The target is the bacterial glycine cleavage system H protein.

Target sequence: MRPRWPGPRTTPSGSARCCRVPPAPSGRPASGNVRTVDTPDDLRYSSDHEWVRVEGGTARMGITDYAQDALGDVVFVQLPSAGAAVTAGSSISEVESTKSVSEIYAPVTGTVVEVNDELADQPQHLNEDPYGDGWICVIELADRGEVDRLLDAEGYRKLVDD

Starting minibinder: QRERQAILKAMQIIFKAIRELFRRIAAGLSPEEQRELKAERRRVRERVRRAGQRALRRVAAAQ

Backbone model:
């Protein structure tokens, strides 16, 4: 399978999840401008660079600002299907940028109840507004406890700074 | 700038067309046939991405 996130790292043999988007070098601006990576305090995060916003019994998800910056210009999104059952850690979406192809993983277990069909025609929303128009899908939660085990914003910031 | 954006837009249009074509073909296929079609779709997309990368590199070199 293709690596989860873009980068020079080779695709590992087999299907193990071993290649995460490498963080940018510490203190280096992503595009030659000074740019602060946005990590909203009110979201939860996976170590695979997905964000989660809990809305009652559902979890809206997408990729983080860090992840979209590392991917570069997104030109294609393979959306999950509404009605699909997903398991935390399973691949639910595929994103292709000018740099590479990456898989997006379900941060929680449940059933996909809504998908952002605009990403089929406007994949750049992942770059332009990752926490708003760049949402990928909404998952009806099977286990609310999974959300509690995700990283908060501080935990995620420490992860991407390493 | 304008040339880079045109290349990105062309890639988006081509990927959208590939998705639509393969979705239409997939209707009525067996699960095994659908797996093979998905693999072919990935190969086609990879060829398009590499062509786009070459075009982007040429535009960058001309700057």
């Amino acid at each position: 399978m293709r690596p989860r996130w873009p980068g020079p790292r080779t695709t590992p043999s087999g299907s193990a999840r071993c290649c995460r988007v490498p963080p940018a070098p510490s203190g280096r601006p992503a595009s030659g401008n000074v740019r602060t990576v946005d990590t909203p305090d009110d979201l939860r995060y996976s170590s695979d660079h997905e964000w989660v916003r809990v809305e009652g019994g559902t979890a809206r998800m997408g990729i983080t600002d860090y992840a979209q910056d590392a991917l570069g210009d997104v030109v294609f999104v393979q959306l999950p299907s509404a009605g699909a059952a997903v398991t935390a850690g399973s691949s639910i979406s595929e994103v292709e940028s000018t740099k590479s192809v990456s898989e997006i993983y379900a941060p929680v277990t449940g059933t996909v109840v809504e998908v952002n069909d605009e990403l089929a025609d406007q994949p750049q929303h992942l770059n332009e507004d990752p926490y708003g128009d760049g949402w990928i899908c909404v998952i009806e939660l099977a286990d609310r406890g999974e959300v509690d085990r995700l990283l908060d914003a501080e935990g995620y910031r420490k992860l991407v700074d390493d | 700038q304008r040339e880079r954006q045109a290349i990105l837009k062309a890639m988006q249009i081509i990927f959208k067309a590939i998705r639509e074509l393969f979705r239409r073909i997939a209707a009525g296929l067996s699960p095994e046939e659908q797996r093979e079609l998905k693999a072919e779709r990935r190969r086609v997309r990879e060829r398009v991405r590499r062509a786009g990368q070459r075009a982007l590199r040429r535009v960058a070199a001309a700057q």

Every structure and binding outcome here comes from prediction, and none has been measured.

Round 1 makes three binder mutations: F15M, R49F and L56I. In helix 1, Phe15 rests on target Val75, Phe76 and Glu96. In helix 2, Arg49 salt-bridges target Glu96 and touches Ser100, while Leu56 meets target Thr98. The combination is predicted to hinder binding. No reliable pose emerges and no single mutation can be blamed. The starting design remains the template, meaning the best so far, on which each round builds.

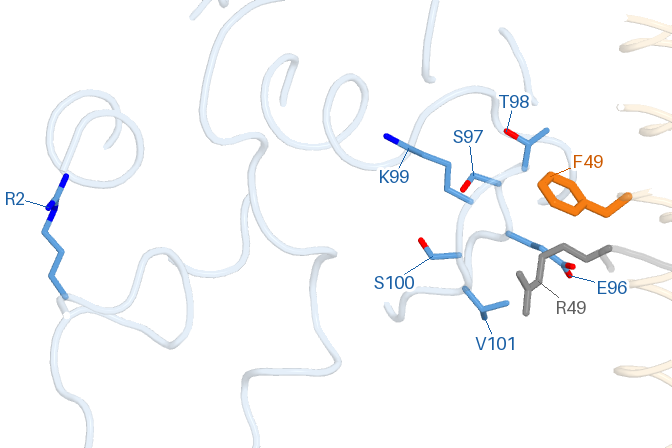
R49F near target Glu96 and Ser100, with the old side chain gray, the new one orange and target residues blue. In every panel, a dashed line is a polar contact in that particular model; the discussion ignores those that don't recur across predictions.

Round 2 tries R49E alone, reversing the charge paired with target Glu96. Versus the template, this variant is probably the weaker binder. Its placement is uncertain, but two neighboring carboxylates would likely repel.

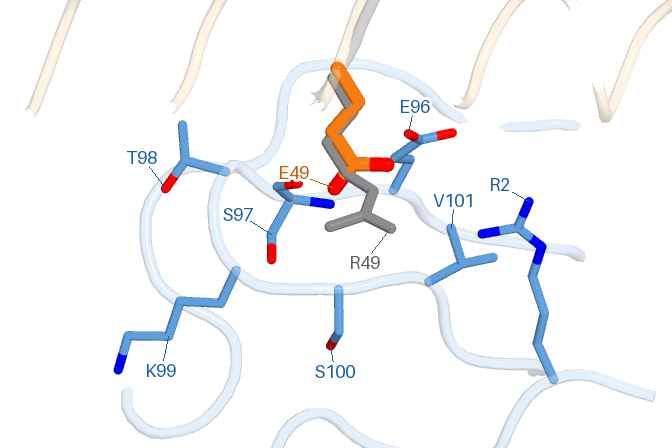
R49E laid onto the template's pose, near target Glu96 and Ser100.

Round 3 replaces the same bridging arginine through R49H. With histidine in place, predicted binding is weaker than the template's. There is no dependable pose, though histidine, shorter and mostly neutral, is presumably a poor partner for target Glu96.

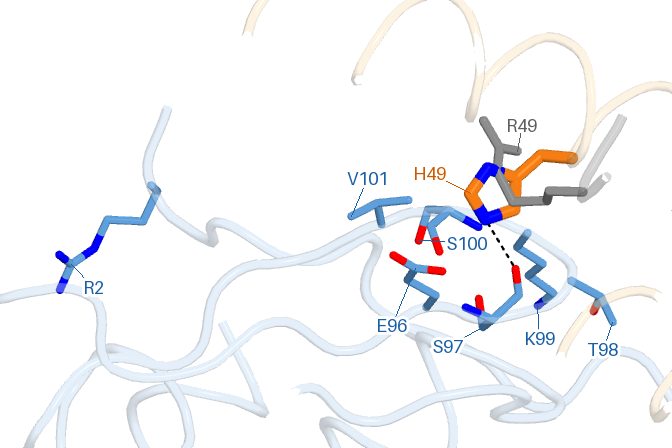
R49H beside target residues Glu96 through Val101.

Round 4 combines Q12K, F15M and R45Y. Binder Gln12 touches target Val75 and Pro123, while binder Phe15 and Arg45 share target Phe76, the arginine also bridging target Glu94 and Glu96. The modelled interface is plausibly less stable. Losing those bridges could explain it, but the pose is unresolved and the effects are entangled.

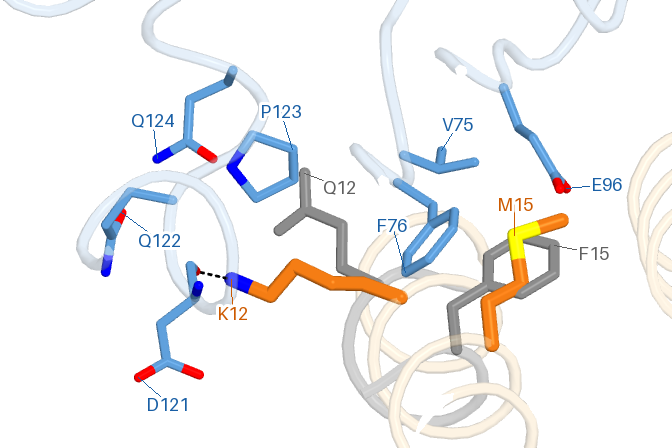
Q12K and F15M with target Val75, Phe76 and Pro123.

Round 5 brings F15Y, R42N and E46Q, adding a hydroxyl to the ring on target Val75 and Phe76 and changing two helix 2 residues without steady contacts. The variant is expected to roughly equal the template in binding, so it is not kept. It cannot be placed reliably, leaving the tie unexplained.

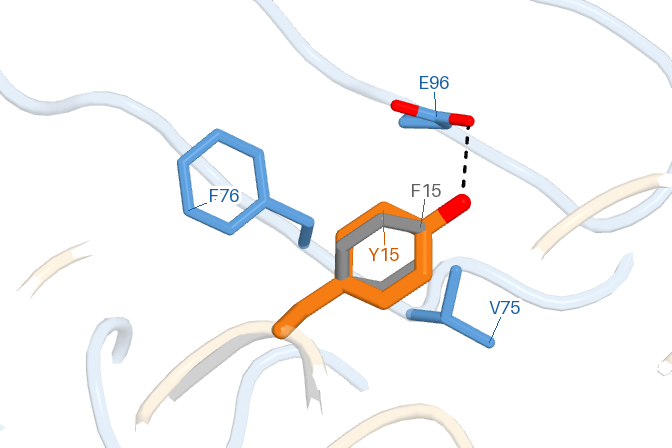
F15Y with target Val75, Phe76 and Glu96.

Round 6 is E46D, shortening a helix 2 acid that has no regular target partner. The mutation is predicted to be about binding-neutral and is left behind. Binder Asp46 finds no partner either and keeps the charge, which probably explains the indifference.

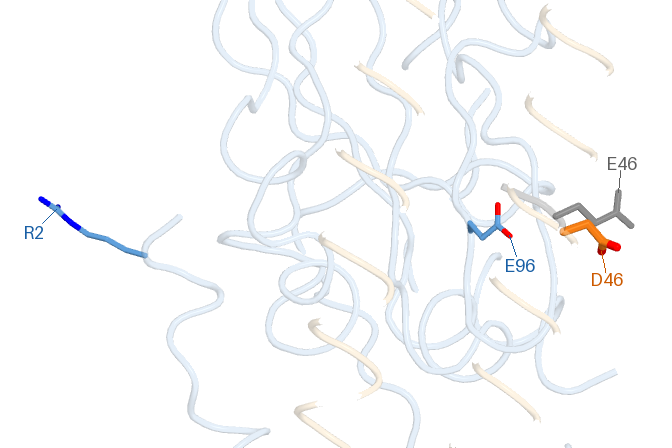
E46D with target Arg2 and Glu96.

Round 7 tries R19Y in helix 1, where the arginine leans on target Phe76 and hydrogen-bonds to the Val77 backbone. Versus the template, the variant is predicted to bind far more strongly, and it becomes the new template. Tyr19 lies against target Phe76, Gln78 and Glu96 and hydrogen-bonds to Glu94 and Glu96. Binder Lys16 also gains contact with target Phe76, and binder Arg45 with target Val101. Tyrosine seems to suit this mixed surface, offering a ring to the aromatic patch and a hydroxyl to the acids beside it.

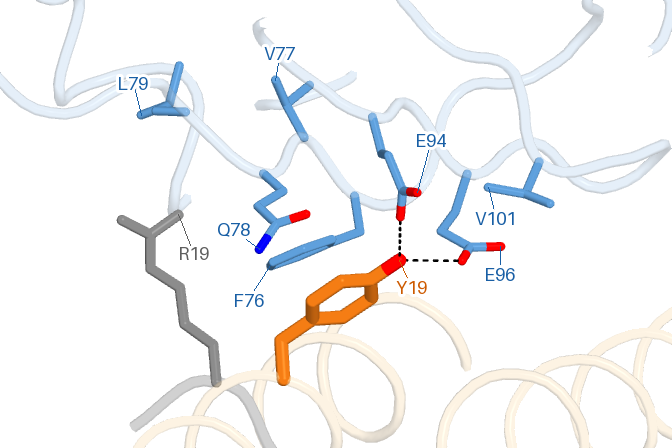
R19Y among target Phe76, Gln78, Glu94 and Glu96.

Round 8 applies R4N, R45F and R49Y. These arginines form salt bridges to the target: the first with Asp73, the second with Glu94 and Glu96, the third with Glu96. With all three replaced, computed binding is far weaker than the template's. No trustworthy pose remains, probably because neutral side chains cannot complement this acidic surface as well.

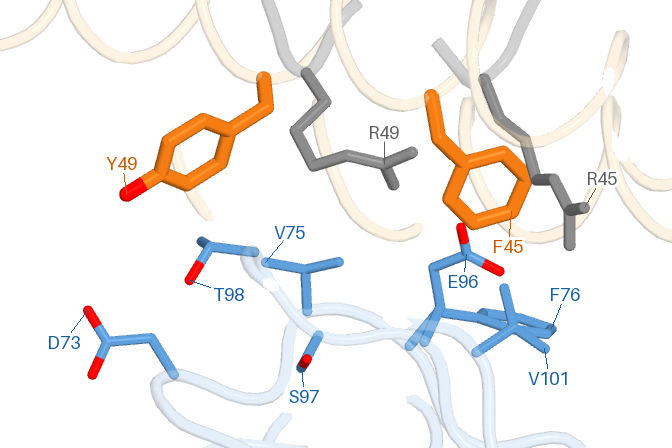
R49Y and R45F near target Phe76, Glu96 and Thr98.

Round 9 makes V44A, trimming a helix 2 residue with no steady target contact. The modelled interface is plausibly as stable as before, and the template stays. Ala44 also sits clear of the target. Binder Leu8 picks up target Val75, and binder Arg45 shifts its packing from target Val101 to Glu96, apparently to little effect.

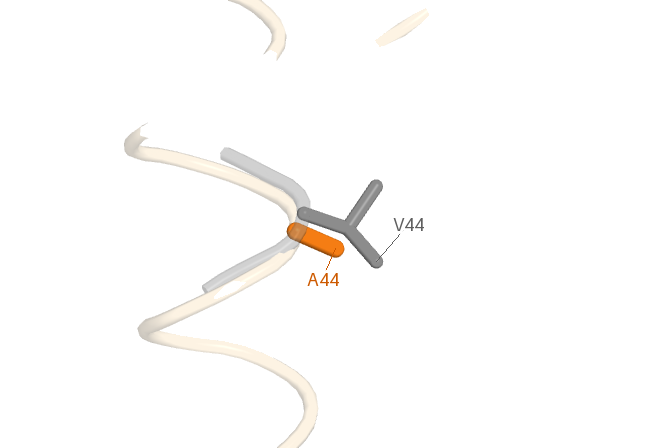
V44A, with no target residue close enough to draw.

Round 10 combines R4Q, Y19H and Q53Y. Binder Arg4 pairs with target Asp73, Tyr19 spans target Phe76 and the nearby glutamates, and Gln53 hydrogen-bonds to the target's Thr98 backbone. The variant is expected to fall far short of the template in binding. Gln4 has no steady contact, His19 keeps only target Phe76, and Tyr53 just grazes target Thr98. A new hydrogen bond from binder Gln12 to target Gln124 seemingly cannot offset these combined losses.

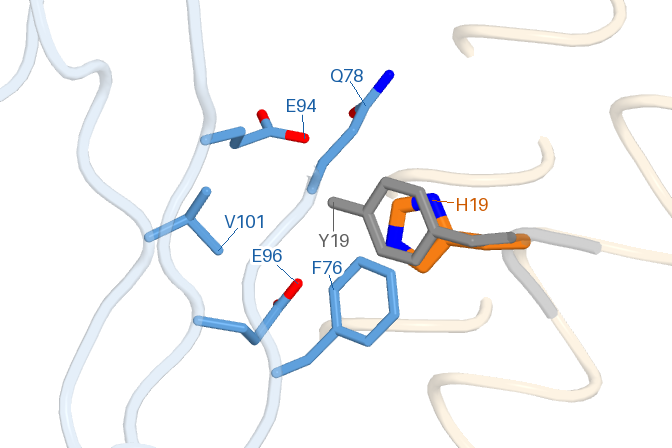
Y19H with target Phe76, Gln78, Glu94 and Glu96.

Round 11 is R47E, a charge reversal at a helix 2 position without a steady target partner. For this binder, it is predicted to be roughly neutral and is not carried forward. Glu47 stays out of contact too, suggesting that where a positive charge sits matters more than net charge.

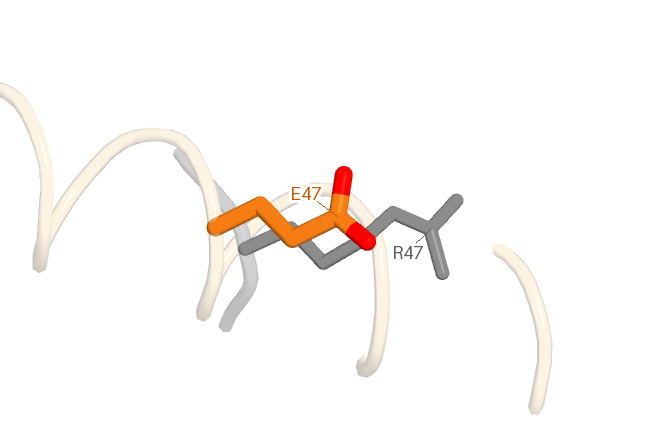
R47E, with no target residue near enough to show.

Round 12 tries K16D in helix 1, where the lysine touches target Phe76 and salt-bridges Asp121. Versus the template, this is probably the weaker binder. Asp16 keeps the aromatic contact but loses the bridge, so the likely cost is trading attraction for two nearby acids.

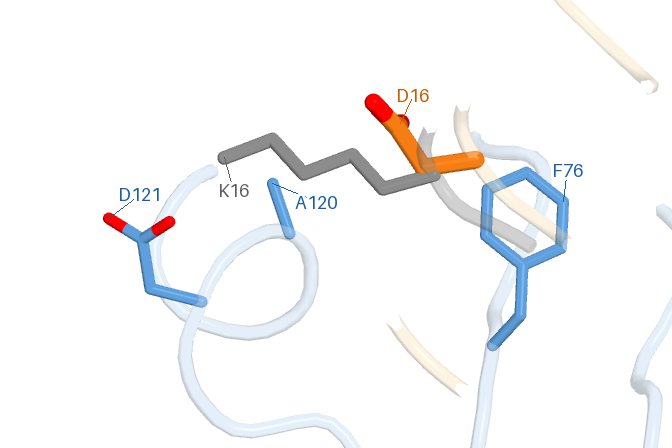
K16D beside target Phe76, Ala120 and Asp121.

Round 13 makes R49L, replacing the arginine that bridges target Glu96 and lies along Thr98 and Ser100. With leucine in place, predicted binding is far weaker than the template's. Leu49 touches only target Thr98, and binder Tyr19 loses its hydrogen bonds to target Glu94 and Glu96, plus its packing on the latter. The arginine may therefore help organize a polar network shared by both helices, which fits the earlier glutamate and histidine results.

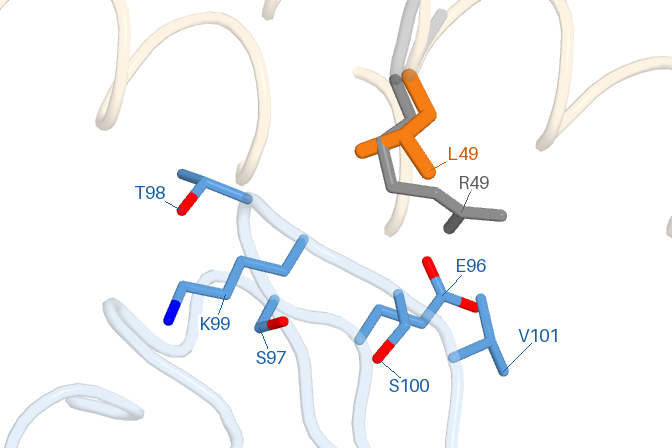
R49L with target Glu96, Thr98 and Ser100.

Round 14 brings L8D, R49I and L56W. The two leucines touch target Asp73 and Thr98 respectively, and the arginine pairs with target Glu96. The interface is predicted to be much less stable. The binder has no convincing placement. The lost salt bridge is a natural suspect, though an acid near target Asp73 or the bulky tryptophan could contribute.

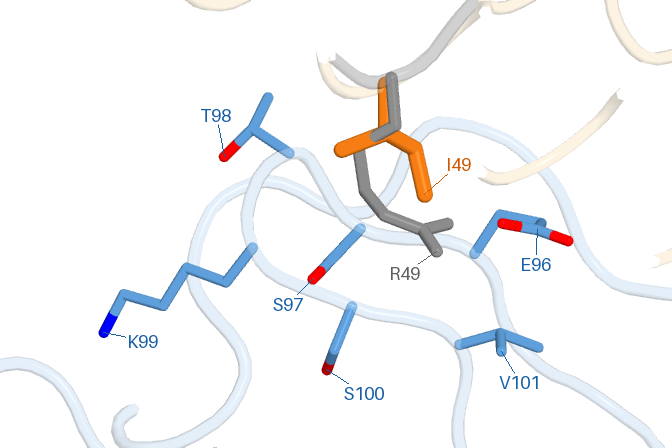
R49I laid onto the template's pose, near target Glu96, Thr98 and Ser100.

Round 15 tests F15M alone, swapping the ring on target Val75, Phe76 and Glu96 for a flexible chain. The variant is expected to about match the template in binding and is not adopted. Met15 covers the same residues, so hydrophobic packing may be enough here. Binder Tyr19 loses target Glu96, perhaps offset by new hydrogen bonds from binder Lys9 and Gln12 to the target's Asp121 backbone and Gln124.

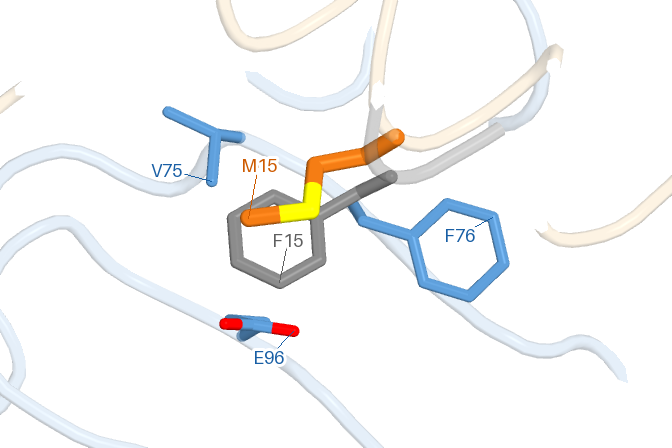
F15M against target Val75, Phe76 and Glu96.

Round 16 combines I13R and I14G in helix 1 with V44A in helix 2, all positions without steady target contacts. Together they are predicted to help binding, and this becomes the template. The new residues also stay off the target, but binder Leu8 gains target Val75, while binder Lys9 and Gln12 hydrogen-bond to the target backbone at Asp121 and Ala120. Helix 1 may be seated a little differently, though the contacts do not show why. V44A alone was about neutral, and neither isoleucine change was isolated.

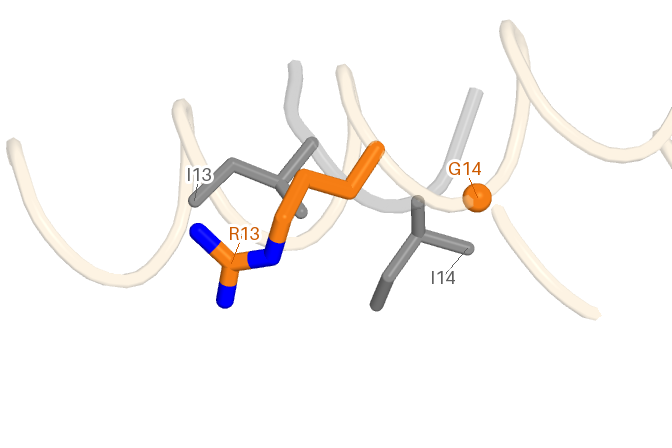
I13R and I14G, with no target residue within drawing range.

Round 17 tries F15Y alone, on the ring contacting target Val75, Phe76 and Glu96. Versus the template, the variant is predicted to bind more weakly. Tyr15 keeps those contacts, but binder Arg49 loses its bridge to target Glu96 and its hydrogen bonds to the Ser97 and Ser100 backbone. The hydroxyl may disturb that network, although the tie in round 5, with other mutations and an earlier template, suggests the cost depends on context.

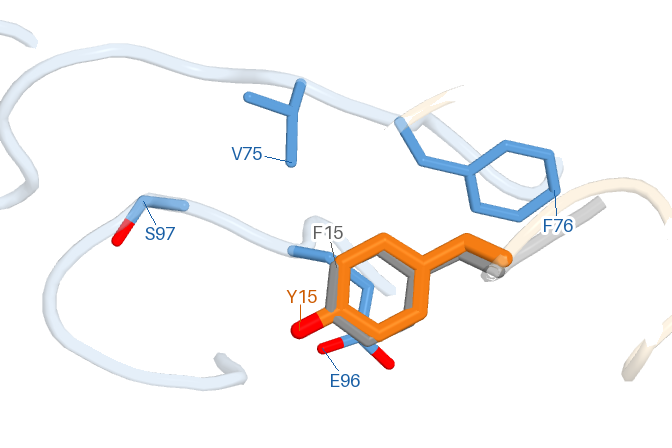
F15Y with target Val75, Phe76, Glu96 and Ser97.

The best design overall comes from round 16 and carries I13R, I14G, R19Y and V44A. It is predicted to bind far better than the start, with a confidently modelled interface.

Final sequence: QRERQAILKAMQRGFKAIYELFRRIAAGLSPEEQRELKAERRRARERVRRAGQRALRRVAAAQ

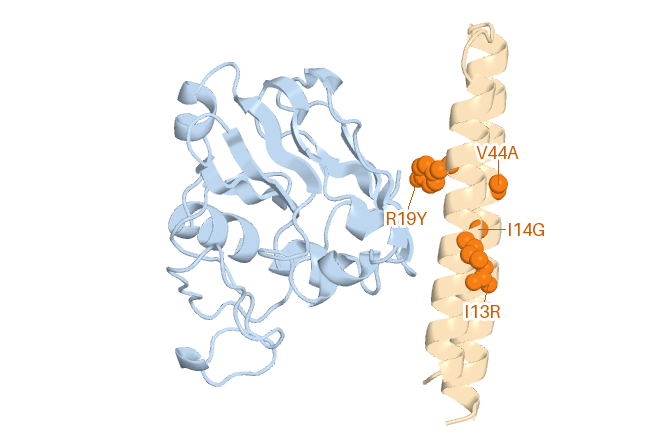
The final complex, with the target pale blue, the binder pale orange and side chains that differ from the start as orange spheres.

The predictions favor a binder that covers target Val75 and Phe76 with hydrophobic side chains and meets the surrounding acids with well-placed positive charges. On helix 1, that means Leu8, Met11 and phenylalanine at 15 (methionine was tolerated), with Lys16 facing target Asp121. The clearest gain is tyrosine at 19, which both packs and hydrogen-bonds. On helix 2, they favor Arg49 for target Glu96 and the adjoining backbone. Binder Arg4, Arg41 and Arg45 add salt bridges, and Lys9, Gln12 and Gln53 add hydrogen bonds to the target backbone, though none was tested alone. The predictions argue against replacing binder Arg49, putting an acid at 16 or, in the final design, adding a hydroxyl at 15.